Engineer: How does a binder cover a helical surface where leucines and a phenylalanine lie among polar and charged side chains? The target is a DUF1844 domain-containing protein from unclassified Candidatus Rokubacteria.

Target sequence: MFLLLANSALYHLGEGADAGGEPAPVDLAQAQFSIDLVRLLREKTEGHRSPDESRLLEGILYDLEMRFVRAARSR

Starting 93-residue minibinder: SEKRLAKYFGKMGAEELKEAASSAVKEAEKQLAGLDPNDDDGIVLDALIELFKKGAKKYNKKIEAAEDEEEKEKLLEAFAKFLALFVAYANLV

Predicted structure:
């Protein structure tokens, strides 16, 4: 589930491609929703993740948040 | 898919979007009631509904307060995309 949400967030940060190879349109509001959902799921699963899952989750979230800042700054 | 849903909801006015959002929440809550609350799908759907309800409330307030038609149209488009994302995520659960 985290990877699906991360991929959706990346798409809305312009990291995906539409049919025909055009860059995905940046939509910060939709990217933020996906990132907020990952953050909320981190809270709701606290204490129920393996150490490996937690490291992966924190890495994904850090990368998404950094990419969000870069996308927002480029506007 | 999310794109087709955004196009579909993007044709709706304020009352239609409000009703569509309410209906989508009710359907997602019905789906949640059929899931184990300790299972990953139950946890994800519960979180999804929580975030969507908060965002939908904000959109509805902003749309109701909008005095400028251009601002209202931008808010309606944003809300339609937000609803499309919610429905797409709920369908993946």
């Amino acid at each position: 589930m985290f990877l699906l949400l991360a991929n959706s967030a990346l798409y809305h940060l312009g990291e995906g491609a539409d049919a025909g190879g055009e860059p995905a349109p940046v939509d910060l509001a939709q990217a933020q929703f996906s990132i907020d959902l990952v953050r909320l799921l981190r809270e709701k699963t606290e204490g129920h993740r393996s150490p490996d899952e937690s490291r992966l989750l924190e890495g994904i979230l850090y990368d998404l948040e950094m990419r969000f800042v870069r996308a927002a700054r480029s506007r | 898919s999310e794109k087709r849903l955004a196009k579909y909801f993007g044709k709706m006015g304020a009352e239609e979007l409000k009703e569509a959002a309410s209906s989508a929440v009710k359907e997602a809550e019905k789906q949640l009631a059929g899931l184990d609350p300790n299972d990953d799908d139950g946890i994800v759907l519960d979180a999804l509904i929580e975030l969507f309800k908060k965002g939908a409330k904000k959109y509805n307030k902003k749309i109701e307060a909008a005095e400028d038609e251009e601002e209202k149209e931008k808010l309606l488009e944003a809300f339609a995309k937000f609803l499309a994302l919610f429905v797409a995520y709920a369908n993946l659960v």

Analyst: The structures and binding changes are all computed, not measured. The binder's helix 3 lies against target F33, L37, L40 and L41 and forms salt bridges to target K44. Helix 4 also covers F33, and helix 1 adds polar contacts. Each variant is compared with the baseline, the best design so far.

Engineer: What is the verdict on L to Y at position 48 with A to Y at position 78: tighter, looser or the same?

Analyst: Far looser, by prediction. Binder L48 in helix 3 rests on target F33, and binder A78 in helix 4 grazes target Q30. The variant has no reliable bound structure. The tyrosines may be too bulky, but neither can be blamed alone.

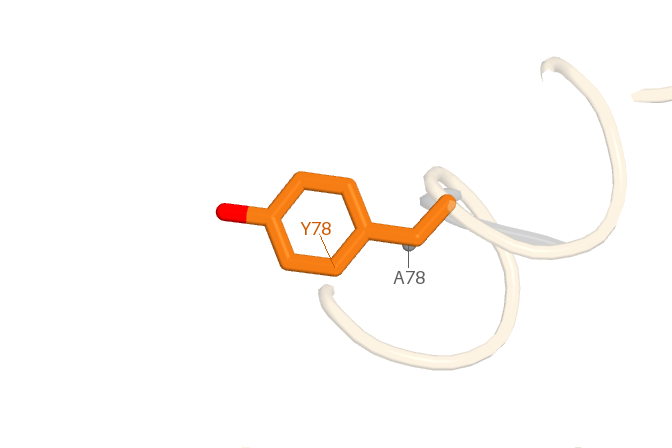
A to Y at position 78 on the baseline's pose, old side chain gray and new orange, with no target residue (otherwise blue) near enough to draw. Only one of the repeated predictions is pictured each time, with dashes for its possible hydrogen bonds; the text goes by what most predictions agree on, which may be fewer bonds.

Engineer: Is L to Q at position 85 bad news for binding?

Analyst: No, the prediction is very good news, and this becomes the baseline. Like leucine, glutamine in helix 4 contacts target Q30 and F33, but its amide also hydrogen-bonds to target S34 and the Q30 backbone, which probably explains the gain. Binder E2 and K81 also pick up contacts with Q30.

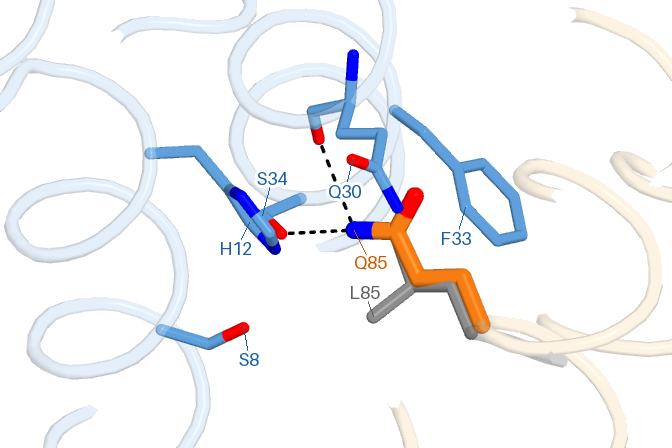
L to Q at position 85, with target Q30, F33 and S34.

Engineer: What does G to Y at position 55 with F to L at position 82 do to affinity?

Analyst: It raises predicted affinity, and both mutations are kept. In helix 3, tyrosine reaches target F33 and hydrogen-bonds to target D36, where glycine has no lasting contact. Position 82 in helix 4 touches F33 either way. Binder F52 now meets F33 too, while binder L51 loses target L40. Fuller enclosure of F33 may help, but the credit cannot be divided.

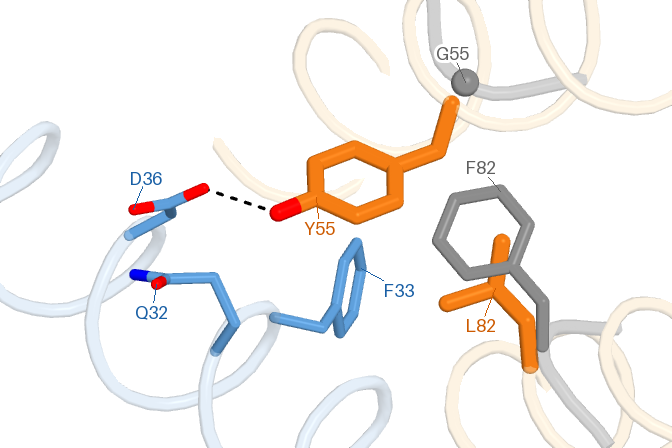
G to Y at position 55 and F to L at position 82, with target Q32, F33 and D36.

Engineer: Is binding stronger or weaker with D to S at position 39?

Analyst: Neither; it is predicted to be about equal, so the baseline stays. Neither side chain engages the target from this loop.

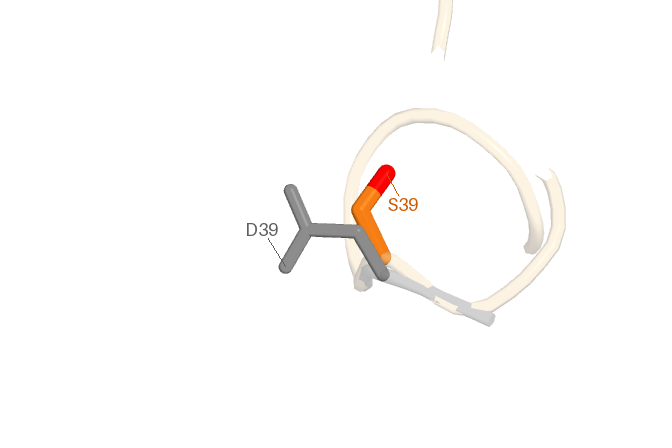
D to S at position 39.

Engineer: Is Q to L at position 85 a gain, a loss or neutral?

Analyst: A predicted loss. Leucine still contacts target Q30 and F33, but the amide's hydrogen bonds vanish, as does binder E2's bond to Q30. Packing alone seems a poorer match for this polar spot.

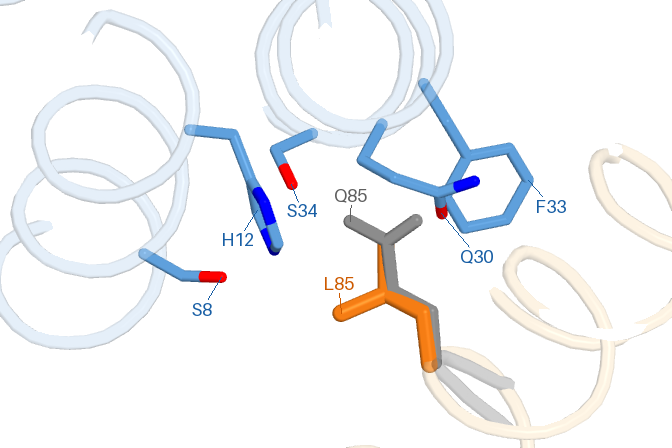
Q to L at position 85, with target Q30, F33 and S34.

Engineer: Tighter, looser or the same for Y to R at position 55?

Analyst: About the same, as modelled, so tyrosine stays. Arginine also lies against target F33 and replaces the hydrogen bond to target D36 with a salt bridge. Both offer a nonpolar body and a polar tip, which may be why they are interchangeable.

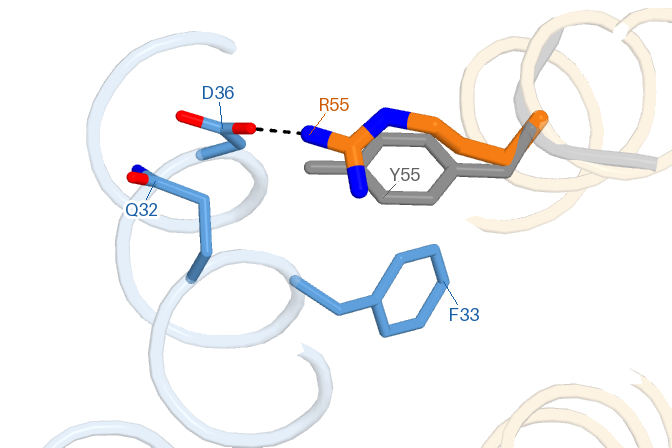
Y to R at position 55, with target Q32, F33 and D36.

Engineer: Does Q to F at position 85 hurt binding?

Analyst: Yes, the predicted damage is large. The ring touches target F33 but gives up target Q30 and S34. Binder L82 gains a backbone hydrogen bond to Q30, yet binder E2, L48 and F52 each lose a contact. Phenylalanine lacks the amide, as leucine does, and its bulk probably disturbs its neighbors too.

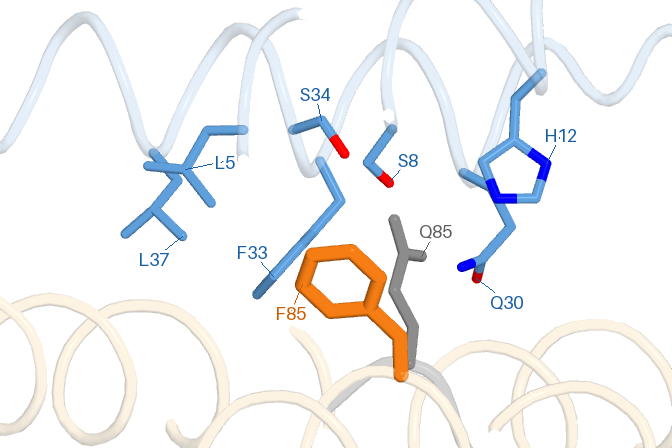
Q to F at position 85, with target Q30, F33, S34 and L37.

Engineer: What does K to H at position 3 do to affinity?

Analyst: It leaves computed affinity about level, and lysine stays. Histidine loses this helix 1 salt bridge to D18 in a target loop, so that pairing appears to add little.

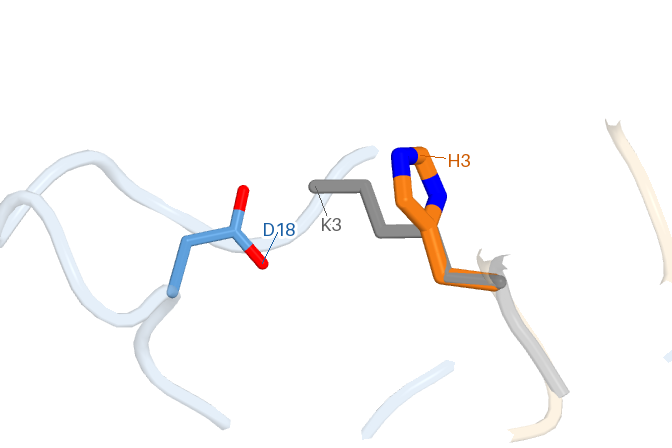
K to H at position 3, with target D18.

Engineer: Stronger or weaker for E to Y at position 50?

Analyst: Neither, by prediction, so the baseline holds. Tyrosine in helix 3 keeps the contact with target L40, but the salt bridges from binder E50 and D46 to target K44 both go. Water may compete for these charges, limiting their value.

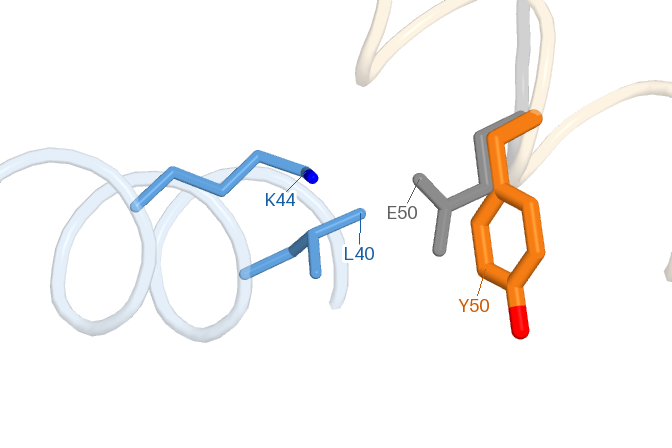
E to Y at position 50, with target L40 and K44.

Engineer: Gain, loss or neutral for Q to K at position 31?

Analyst: Neutral in the prediction, and not kept. This helix 2 position has no stable target contact before or after.

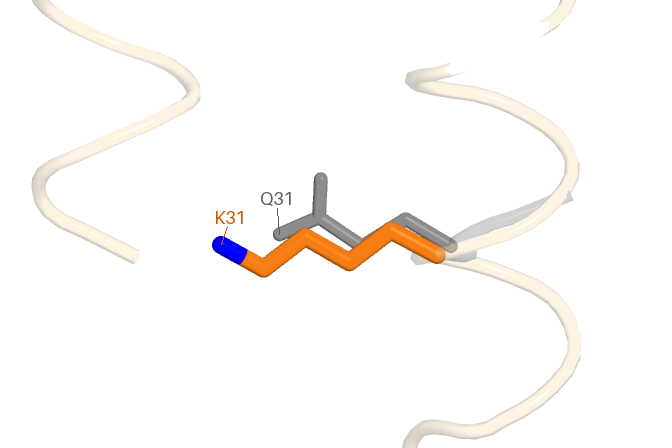
Q to K at position 31.

Engineer: What is the verdict on E to P at position 50 with L to P at position 51?

Analyst: Far looser predicted binding. Binder E50 meets target L40 and K44, and binder L51 sits against target F33, D36 and L37. The variant cannot be placed with confidence. Proline lacks the backbone hydrogen that helices bond through, so adjacent prolines probably break helix 3.

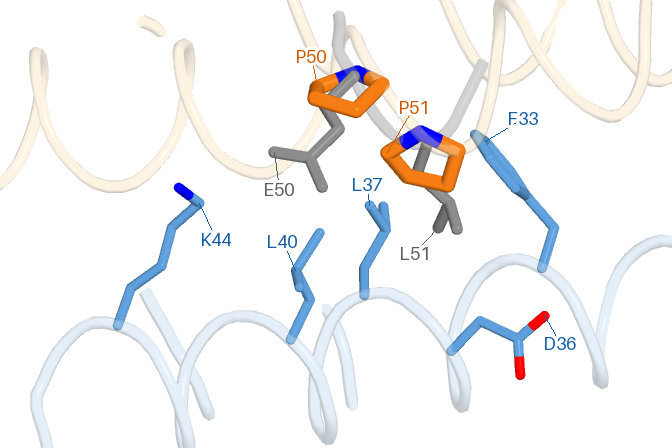
E to P at position 50 and L to P at position 51, with target F33, D36, L37, L40 and K44.

Engineer: Is L to A at position 51 with K to G at position 58 bad news?

Analyst: Yes, binding is expected to weaken. Alanine still touches target F33 but falls short of target D36 and L37, although binder Y55 now leans on D36. Position 58 has no steady target contact either way. Lost packing is a plausible cause, but glycine could also loosen helix 3.

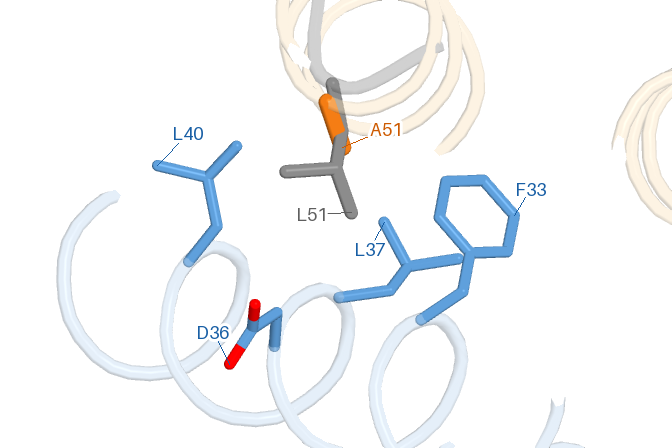
L to A at position 51, with target F33, D36, L37 and L40.

Engineer: How does E to D at position 64 affect affinity?

Analyst: Predicted affinity hardly moves, so glutamate stays. The mutation preserves the charge at a helix 3 position outside the interface.

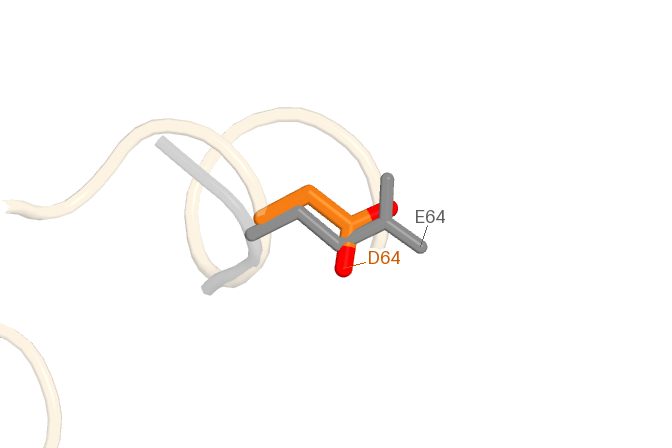
E to D at position 64.

Engineer: Which word fits L to N at position 92, stronger or weaker?

Analyst: Neither; modelled binding is about equal, and leucine stays. Nonpolar or polar, this end of helix 4 makes no lasting contact with the target.

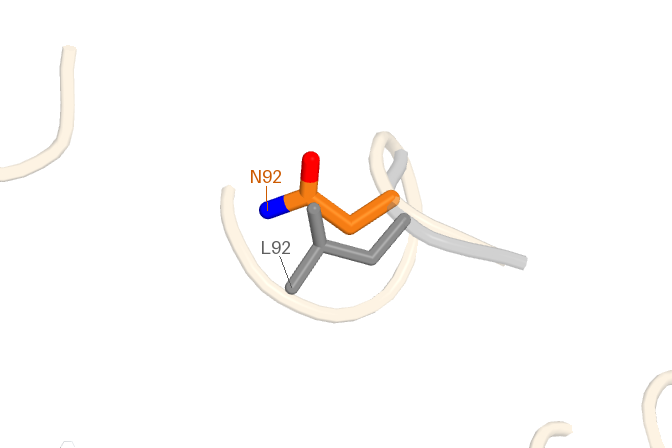
L to N at position 92.

Engineer: How would you label E to A at position 2: gain, loss or neutral?

Analyst: A computed loss. From helix 1, glutamate hydrogen-bonds to target H12 and Q30. Alanine can do neither, and binder K81's backbone bond to Q30 also disappears. The polar network around Q30 appears to matter.

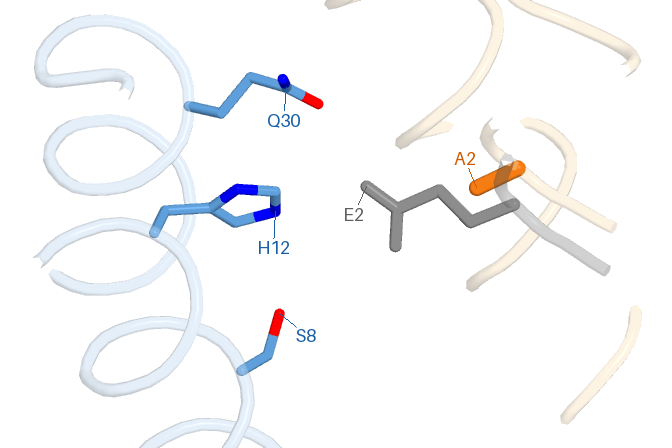
E to A at position 2, with target S8, H12 and Q30.

Engineer: Tighter, looser or the same for A to R at position 47 with L to N at position 51?

Analyst: Much looser, by prediction, with no dependable bound arrangement. In the baseline's helix 3, A47 fits against target L40, L41 and K44, and L51 covers target F33, D36 and L37. Arginine may crowd this largely nonpolar patch and asparagine may be too polar for it, though their effects are not separated.

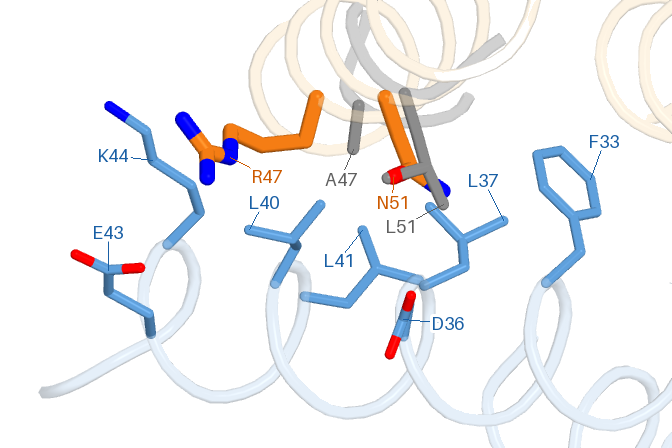
A to R at position 47 and L to N at position 51, with target F33, L37, L40, L41 and K44.

Engineer: Is V to F at position 44 bad news for binding?

Analyst: No, predicted binding improves, and this becomes the baseline. Phenylalanine in helix 3 keeps valine's contacts with target M1 and L41 and extends to target L5. The larger side chain probably buries more nonpolar surface.

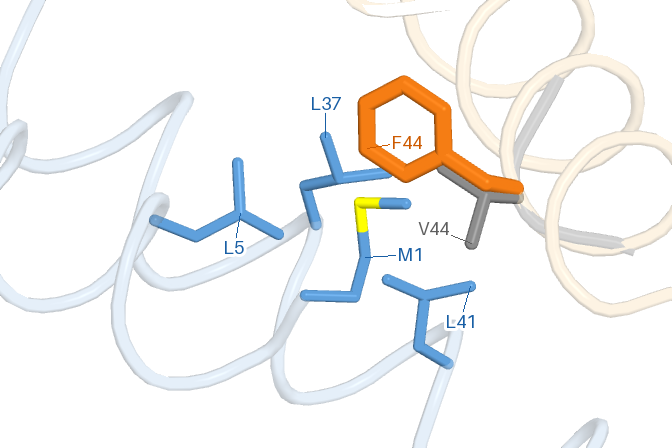
V to F at position 44, with target M1, L5, L37 and L41.

Engineer: What does E to L at position 77 do to affinity?

Analyst: It leaves expected affinity much the same and is not kept. Neither residue engages the target from this part of helix 4.

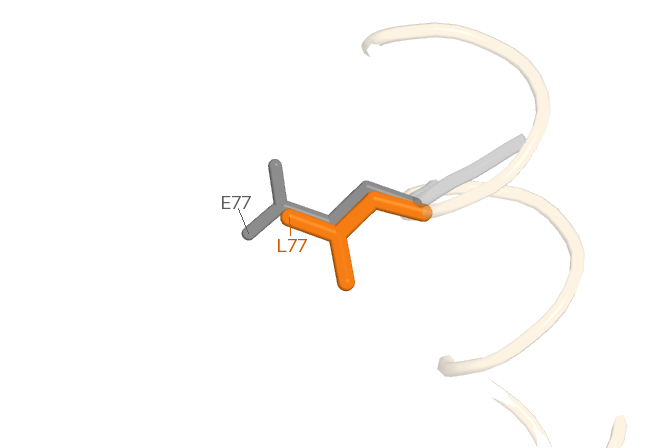
E to L at position 77.

Engineer: Stronger or weaker for Y to L at position 59?

Analyst: Neither, as computed, so tyrosine stays. Its faint contact from helix 3 to target A29 goes, as does binder F52's contact with target F33, suggesting that both are dispensable.

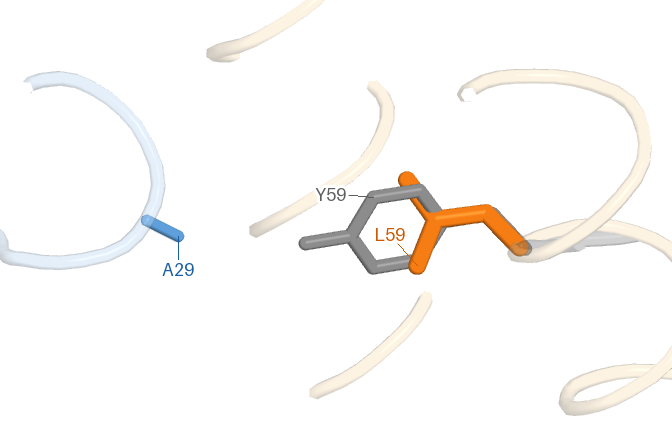
Y to L at position 59, with target A29.

Engineer: Which design ranks highest overall?

Analyst: The one combining V to F at position 44, G to Y at position 55, F to L at position 82 and L to Q at position 85. It is predicted to bind far better than the start, with a confidently modelled interface.

Its sequence: SEKRLAKYFGKMGAEELKEAASSAVKEAEKQLAGLDPNDDDGIFLDALIELFKKYAKKYNKKIEAAEDEEEKEKLLEAFAKLLAQFVAYANLV

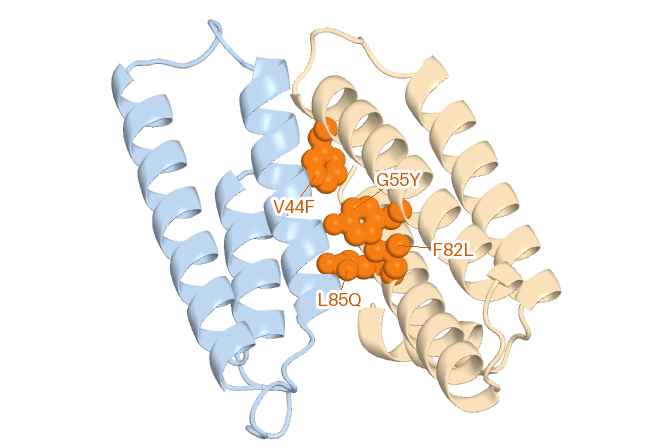
The final complex, target pale blue and binder pale orange, with side chains that differ from the start as orange spheres.

Engineer: What does this target want from a binder?

Analyst: The predictions favor nonpolar cover over target F33 and the nearby leucines, bordered by hydrogen bonds. On the binder, that means a large hydrophobic residue at 44, glutamine at 85 for target Q30 and S34, and glutamate at 2 for target H12 and Q30. Paired mutations suggest, less firmly, a small residue at 47, leucine at 51, and tyrosine at 55 together with leucine at 82. Arginine serves about as well at 55. Binder L48 and Y89 also cover F33, though no variant isolates either.

The salt bridges to target D18 and K44 look optional, and single mutations outside the interface change little. The predictions argue against hydrophobic residues at 85 and alanine at 2, and, on paired evidence, against bulky residues at 48 and 78, prolines in helix 3, and charged or polar replacements at 47 and 51.